# Nanobody substitutions at the interface with a DUF1934 protein

A phenylalanine on one strand of the target lay where the nanobody's first and second binding loops, CDR1 and CDR2, converged. The target was a DUF1934 domain-containing protein from Lactococcus termiticola. All structures and binding changes described here were computed from modelled interfaces, and none was measured.

Target sequence: MLDSKEEELIHNEFDGTFKKLSQGSALNYVNEEGEKVLLKFDESGLSMSRYTAEGALVMRFNRDLETQMKFPGLGPLELLTDQYHLDEARGLLSVHYRLAQKGQAFSSYQLNIHWGEQNV

Starting nanobody sequence: QVQLQESGGGLVQAGGSLRLSCAASGTISSFDITGWYRQAPGKEREFVATILSNGNTNYADSVKGRFTISRDNAKNTVYLQMNSLKPEDTAVYYCAVINFGITRGTLTDAYWGQGTQVTVSS

Folding the sequences together gives this model.
């Protein structure tokens, strides 16, 4: 559930693959634009990579640390992870984050990811 | 589902002014970043000015004090007022809107206009 200060709630469903890694887990899928997306996550954080024609765009979320991302023409943006909840048994990952510039937040998001096999 | 159309470009003498407009078919105020970028022949696209969803503005050093970005949410339009134009400001100017949340199954979603030519003669 998002309020007016968060982006609208957006739900997407994709066919993808899940792999358990030696450290954490990975999910990959192809988005509506035909781009590959790779999610890597463990109990401490999530890395989300989008592979565009211009290169990889990466956002990193960490429950304990502020992370940064770059956008062309701007200085580094701060990515503040307010909540990070992983339930691997149920295939659920929930991330609440904000974007900030020089310590001033300008947006807020709730990301919810659910994965699992399709029922037969 | 956002379409952007730039206007206001043209030929102007050095020292002159132009005002660029970018009309959007969607709601501009819902984007994290709205801004202007430009590309001169043989150069990479470069940042000019942005306005963030909280109203903060950012400018490239080369345009500070000469260019002003603003937006009118009721008209769904972003503007670039360009004063004291120089020949090095000659470029195609692009309007962009950017979100960093998940949209269309992707992180970081950007919509670009087609561009408007600005030519500054000496």
């Amino acid at each position: 559930m998002l309020d007016s200060k968060e982006e609208e709630l957006i739900h997407n469903e994709f066919d993808g693959t899940f792999k358990k890694l030696s450290q954490g887990s990975a999910l990959n899928y192809v988005n509506e634009e035909g781009e590959k997306v790779l999610l890597k996550f463990d109990e401490s954080g999530l890395s989300m990579s989008r592979y565009t024609a211009e290169g990889a765009l990466v956002m990193r979320f960490n429950r304990d640390l502020e992370t940064q991302m770059k956008f062309p023409g701007l200085g580094p943006l701060e990515l503040l992870t307010d909540q990070y909840h992983l339930d691997e048994a149920r295939g659920l990952l929930s991330v609440h984050y904000r974007l900030a510039q020089k310590g001033q937040a300008f947006s807020s998001y709730q990301l919810n990811i659910h994965w699992g096999e399709q029922n037969v | 589902q956002v379409q952007l159309q730039e206007s206001g470009g043209g030929l102007v003498q050095a020292g002159g002014s132009l005002r660029l407009s970018c009309a959007a078919s969607g709601t501009i105020s819902s984007f994290d970043i709205t801004g202007w970028y430009r590309q001169a022949p043989g150069k990479e696209r470069e940042f000019v000015a942005t306005i963030l969803s909280n109203g903060n503005t950012n400018y490239a050093d080369s345009v500070k004090g000469r260019f002003t970005i603003s937006r009118d949410n009721a008209k769904n339009t972003v503007y670039l007022q360009m004063n004291s134009l120089k020949p090095e400001d000659t470029a195609v100017y692009y309007c962009a809107v950017i979100n960093f949340g998940i949209t269309r199954g992707t992180l970081t979603d950007a919509y670009w206009g087609q561009g408007t030519q600005v030519t500054v003669s000496s």

Residues are numbered sequentially along each chain, without an antibody numbering scheme. The phenylalanine was target Phe106. Nearby, the binder's CDR3 lay across a hydrophobic surface that included target Met48, Met59, Met69, Leu77 and Leu99. Each round altered the binder and was compared with the best design so far.

## Around target Phe106 and Tyr109

In round 1, given D32E in CDR1, the model expected unaltered binding. Binder Asp32 had packed against target Phe106 and Tyr109 and hydrogen-bonded to Ser107 and Tyr109. The longer glutamate kept the Tyr109 contacts but only packed against Ser107, while binder Ile33 picked up target Phe106. These exchanges apparently balanced, and the substitution was not kept.

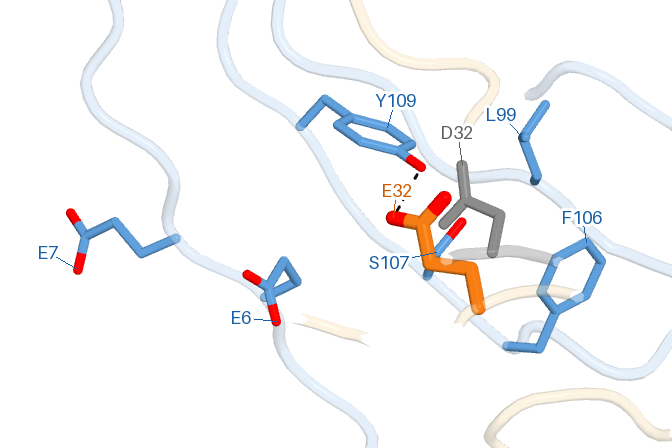
D32E near target Phe106, Ser107 and Tyr109, with the old side chain gray, the new one orange and target residues blue. Each close-up shows one of several predicted models, with close polar atoms joined by dashes; the text follows the consensus of the predictions, so the two can differ.

Round 2 introduced G101M in CDR3, and the variant was predicted to be on par with the best design so far. The glycine had only grazed target Tyr97 and Tyr109. Methionine packed against target Ile10 and Tyr109, so there was room for a side chain, but the added packing did not earn it a place.

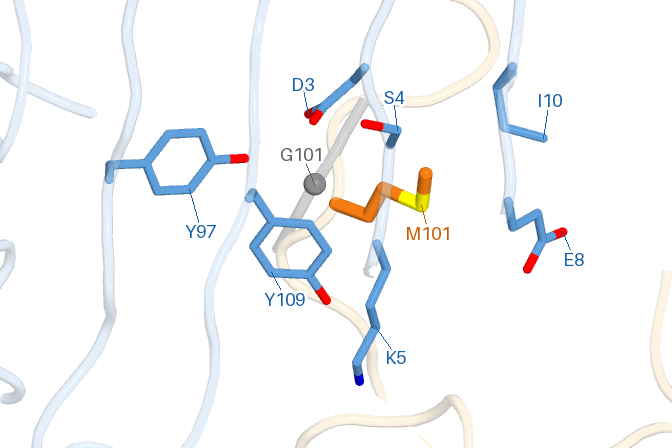
G101M near target Ile10, Tyr97 and Tyr109.

In round 3, the model estimated that N54W in CDR2 greatly diminished binding. Binder Asn54 had hydrogen-bonded to the backbone of target Ala105 and packed against Phe106. The variant could not be placed reliably, leaving its contacts unknown. A bulky indole may be unable to replace a compact amide at this strand, and Asn54 stayed.

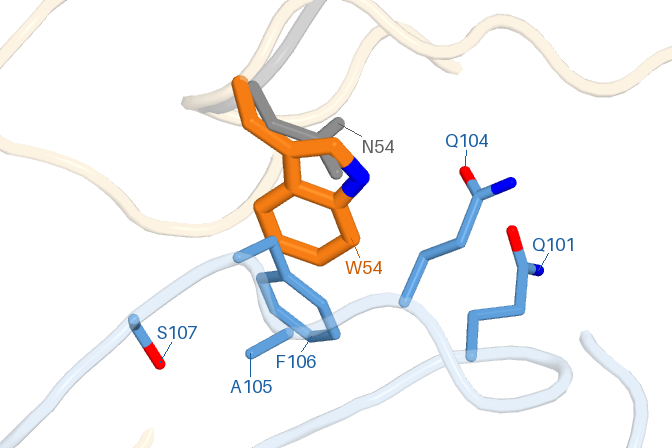
N54W, with the variant laid onto the earlier design's pose, near target Ala105 and Phe106.

## The CDR3 surface and the CDR2 flank

Round 4 combined S53G in CDR2 with L107W in CDR3, and the predicted hold on the target was neither tighter nor looser. Glycine lost the serine's hydrogen bond to the backbone of target Phe106. Tryptophan kept the leucine's packing on target Met48 and Met59 and also reached Arg50, Val58 and Met69. A loss may have offset a gain, or both may have mattered little. Neither was retained.

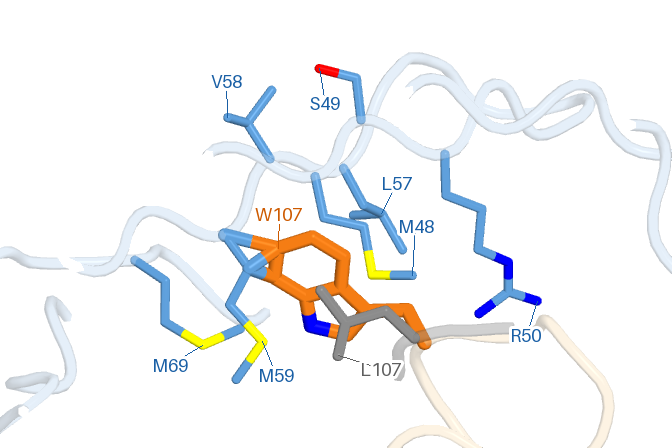
L107W among target Met48, Arg50, Val58, Met59 and Met69.

The R104E variant of round 5 was predicted to bind about as well as the best design so far. This CDR3 arginine had packed against target Glu32 and formed a salt bridge with Glu33, whereas glutamate made only glancing contacts. The tolerance of a charge reversal suggested that the bridge contributed little, perhaps because water competed for it. The arginine remained.

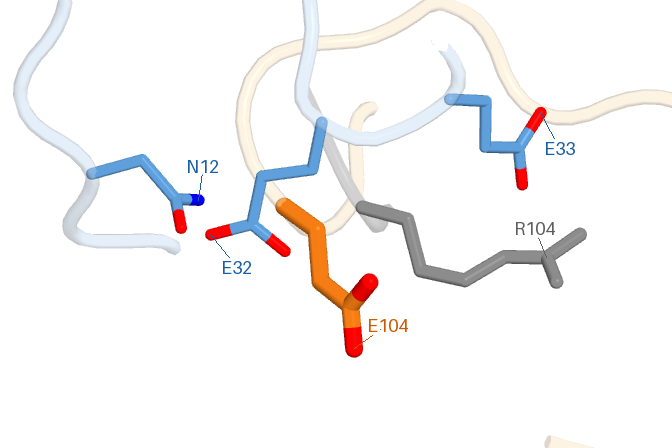
R104E near target Asn12, Glu32 and Glu33.

Given G101S in round 6, binding was expected to be unchanged. Serine added a hydrogen bond to target Glu8 that glycine had lacked, while binder Thr103 lost its packing on target Ile10. Like methionine, the small polar side chain was accommodated without evident benefit and was set aside.

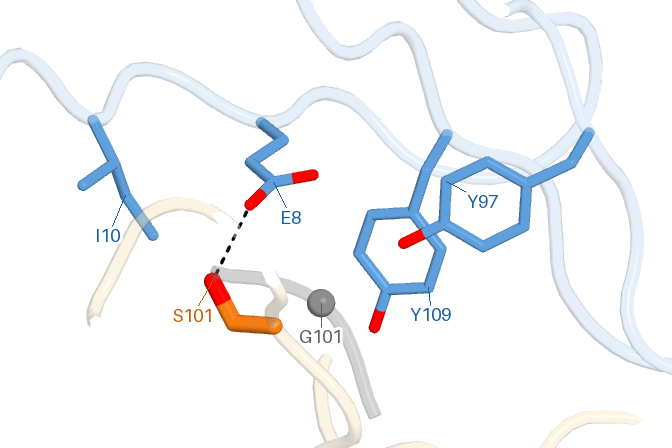
G101S near target Glu8, Ile10, Tyr97 and Tyr109.

Round 7 paired T50N and N58L in CDR2, and the computed binding was looser. Binder residue 50 was marginal before and after, moving from slight contact with target Leu74 to slight contact with Gln101. Binder Asn58 had packed on Leu74 and hydrogen-bonded to Gln101, and leucine did neither. Losing that amide pairing was a plausible cause, though the substitutions were not separated. Both were dropped.

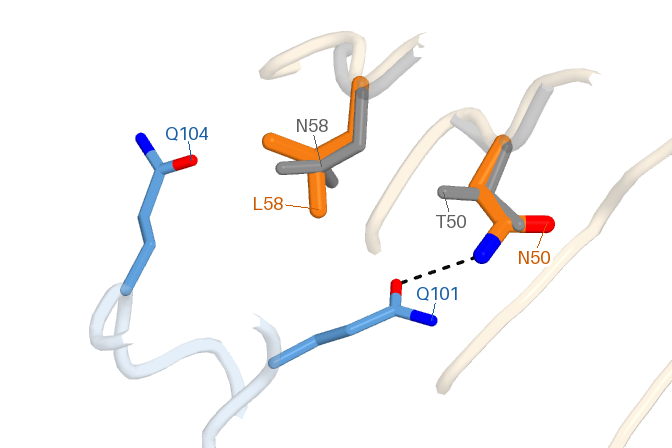
T50N and N58L, with the old binder laid onto the new pose, near target Gln101 and Gln104.

## Along the CDR3 loop

In round 8, the model estimated that G101R strengthened binding. Arginine packed against target Tyr109, which glycine had merely brushed, and neighboring binder Ile102 gained a backbone hydrogen bond to target Tyr97. Methionine had also reached Tyr109 without benefit, so packing alone seemed insufficient. The new backbone bond, or a positive charge near the target's acidic N-terminal stretch, may have made the difference. This variant became the best design so far.

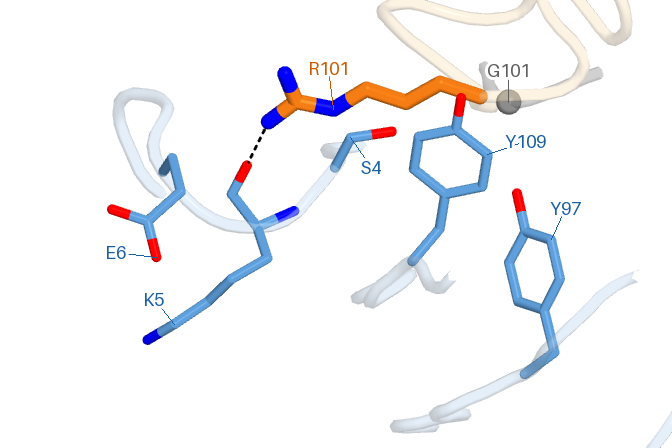
G101R near target Glu6, Tyr97 and Tyr109.

Round 9 made N99E and G105L together, and the predicted hold loosened. Binder Asn99 had hydrogen-bonded to target Tyr109, whereas glutamate lost that bond and brought a negative charge close to target Glu8. Leucine lost the glycine's backbone hydrogen bond to target Asn31, and binder Leu107 came away from target Met48 and Arg50. Charge repulsion, a displaced loop or both could have been responsible, and the pair was discarded.

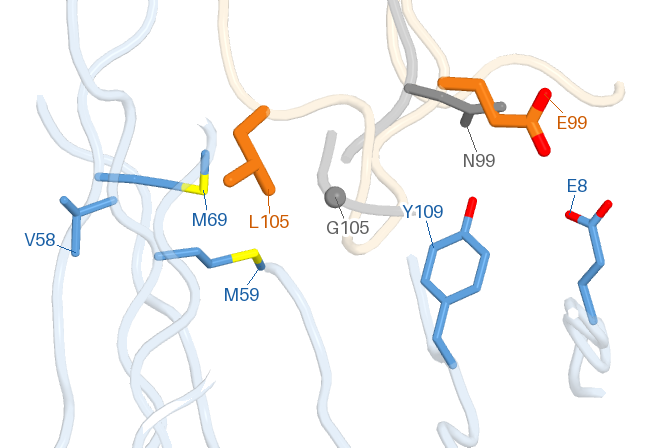
N99E and G105L, with the old binder laid onto the new pose, shown with target Glu8, Met59 and Tyr109.

With D109Y in round 10, the binder was predicted to bind about the same. The aspartate had made no stable contact, and tyrosine only skimmed target Arg50. The ring apparently found little surface to bury and was not kept.

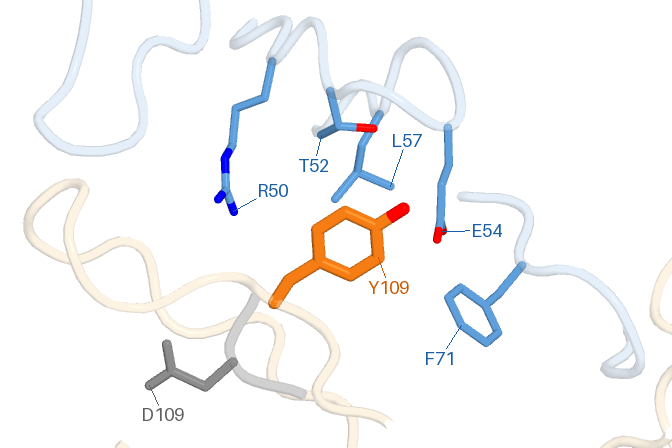
D109Y near target Arg50, Leu57 and Phe71.

Given I102W in round 11, the model expected no change in binding. Binder Ile102 had nestled among target Met48, Met59, Phe61, Tyr97 and Leu111, with its backbone bonded to Tyr97. Tryptophan kept Met48 and Leu111 but turned toward target Ile10, Asn12, Phe14 and Tyr29, hydrogen-bonding to Asn12. It seemed to trade one set of contacts for an equivalent one, and isoleucine stayed.

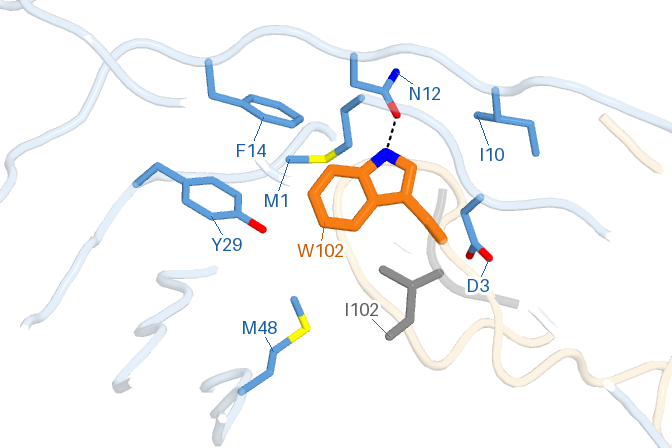
I102W among target Ile10, Asn12, Phe14, Tyr29 and Met48.

Round 12 combined D32E in CDR1 with T106S in CDR3, and binding was predicted to be looser than in the best design so far. Glutamate preserved the aspartate's contacts with target Phe106 and Tyr109 and added Ser107. Serine hydrogen-bonded to target Glu33, which threonine had scarcely reached. However, binder Asn99 and Ile102 lost their hydrogen bonds to target Tyr109 and Tyr97, which may have outweighed the gains. D32E had been neutral only before Arg101 was present, so neither substitution could be singled out, and both were dropped.

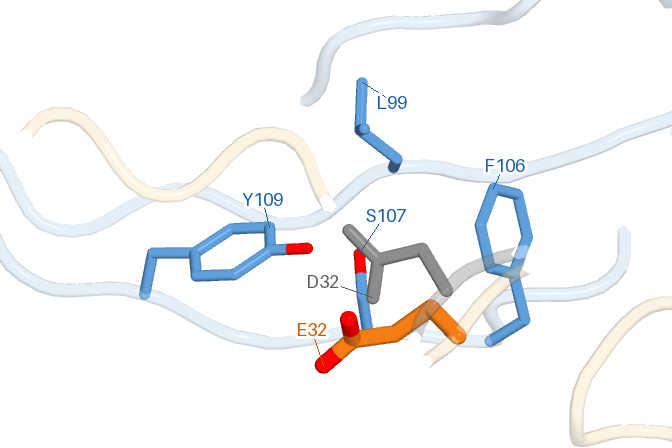
D32E near target Leu99, Phe106, Ser107 and Tyr109.

## The CDR2 face and the latter half of CDR3

In round 13, the model estimated that L52P in CDR2 sharply weakened binding. Binder Leu52 had packed on target Gln101 and Phe106, and proline kept only Phe106. Framework residues Tyr37 and Phe47 lost, respectively, a hydrogen bond to the backbone of target Pro72 and packing on Gly73, and binder Lys64 approached the like-charged target Lys102. Proline's constrained backbone may have shifted this whole face. Leucine was retained.

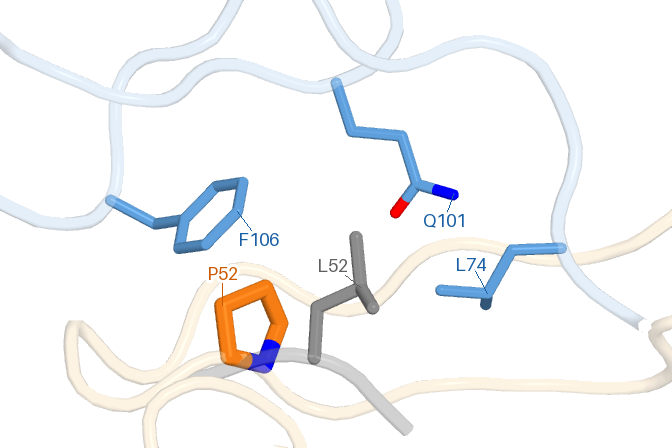
L52P near target Leu74, Gln101 and Phe106.

Round 14 paired T50A in CDR2 with T108P in CDR3, and the predicted hold was tighter. Alanine, like threonine, hardly met target Leu74. Proline gave up a hydrogen bond to target Arg50 and packed on Met59, while binder Gly105 and Thr106 gained hydrogen bonds to target Tyr29 and Asn31. Proline may have steadied the loop in a suitable shape, but a contribution from alanine could not be excluded. Both were carried forward.

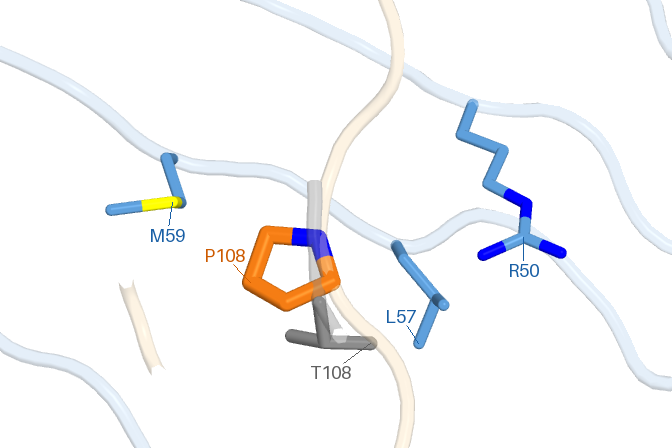
T108P near target Arg50, Leu57 and Met59.

The N58Q variant of round 15 was predicted to bind better and became the best design so far. Glutamine kept the asparagine's hydrogen bond to target Gln101 but lost its packing on Leu74. The contacts did not explain the gain, although the longer amide may have met Gln101 at a more favorable angle.

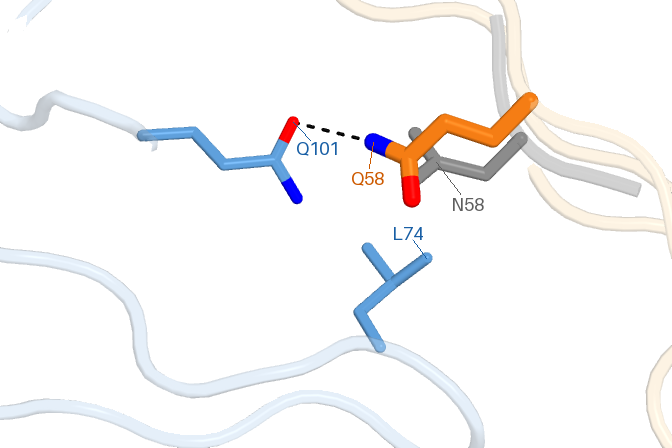
N58Q near target Leu74 and Gln101.

Given G105I in round 16, the model expected greatly diminished binding. Isoleucine kept the glycine's backbone hydrogen bond to target Tyr29 and added packing on Phe14, Tyr29 and Leu39. Yet binder Thr106 lost its bond to target Asn31, and binder Ile33 left target Phe71 and Phe106. The branched side chain may have strained the loop and displaced the binder, consistent with the leucine variant in round 9. Glycine stayed.

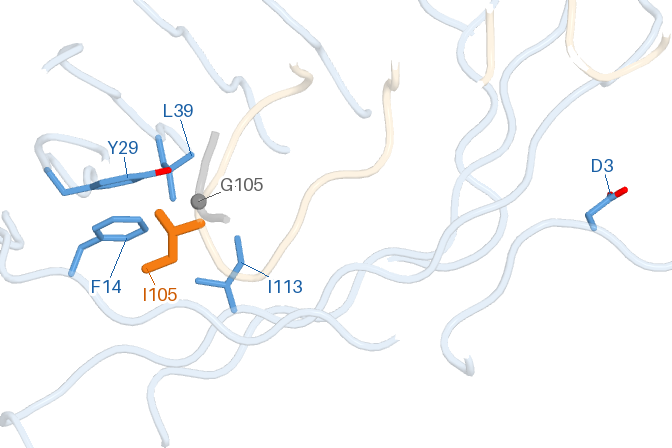
G105I near target Phe14, Tyr29 and Leu39.

## The resulting complex

The best design overall came from round 15 and carried T50A, N58Q, G101R and T108P. It was predicted to bind far better than the starting nanobody, with a confidently modelled interface in which binder Arg101 formed a salt bridge with target Glu6.

Final nanobody sequence: QVQLQESGGGLVQAGGSLRLSCAASGTISSFDITGWYRQAPGKEREFVAAILSNGNTQYADSVKGRFTISRDNAKNTVYLQMNSLKPEDTAVYYCAVINFRITRGTLPDAYWGQGTQVTVSS

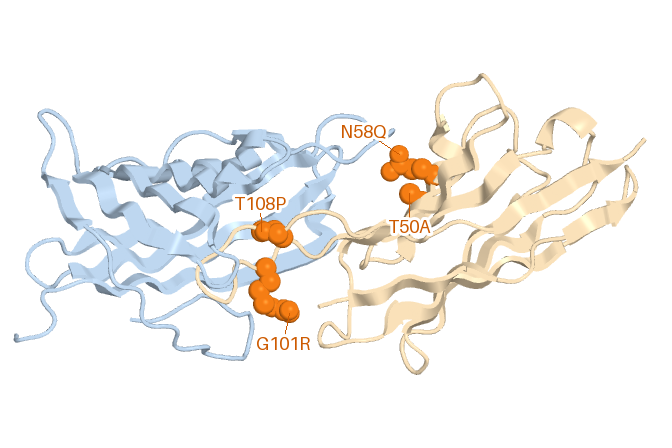
The whole final complex, with the target pale blue, the binder pale orange and side chains that differ from the start as orange spheres.

## What the target wanted from a binder

The predictions favored hydrophobic CDR3 side chains on the target's methionine-rich surface, with binder Phe100 against target Met69, Leu77 and Leu99, and binder Ile102 and Leu107 against target Met48 and Met59. Enlarging the latter two to tryptophan showed no net advantage. Beside target Tyr109 and the acidic N-terminal stretch, they favored arginine at binder position 101, while Asp32 and Asn99 supplied hydrogen bonds to the tyrosine.

Around target Gln101 and Phe106, the predictions favored binder Leu52, a compact Asn54 and an amide at position 58, preferably glutamine. They also favored glycine at binder position 105 and, as a pair, Ala50 and Pro108. They disfavored proline at 52, tryptophan at 54, bulky aliphatic side chains at 105 and, less certainly, an acid at 99 facing target Glu8. Added contacts alone did not reliably improve predicted binding, particularly when established ones were lost elsewhere.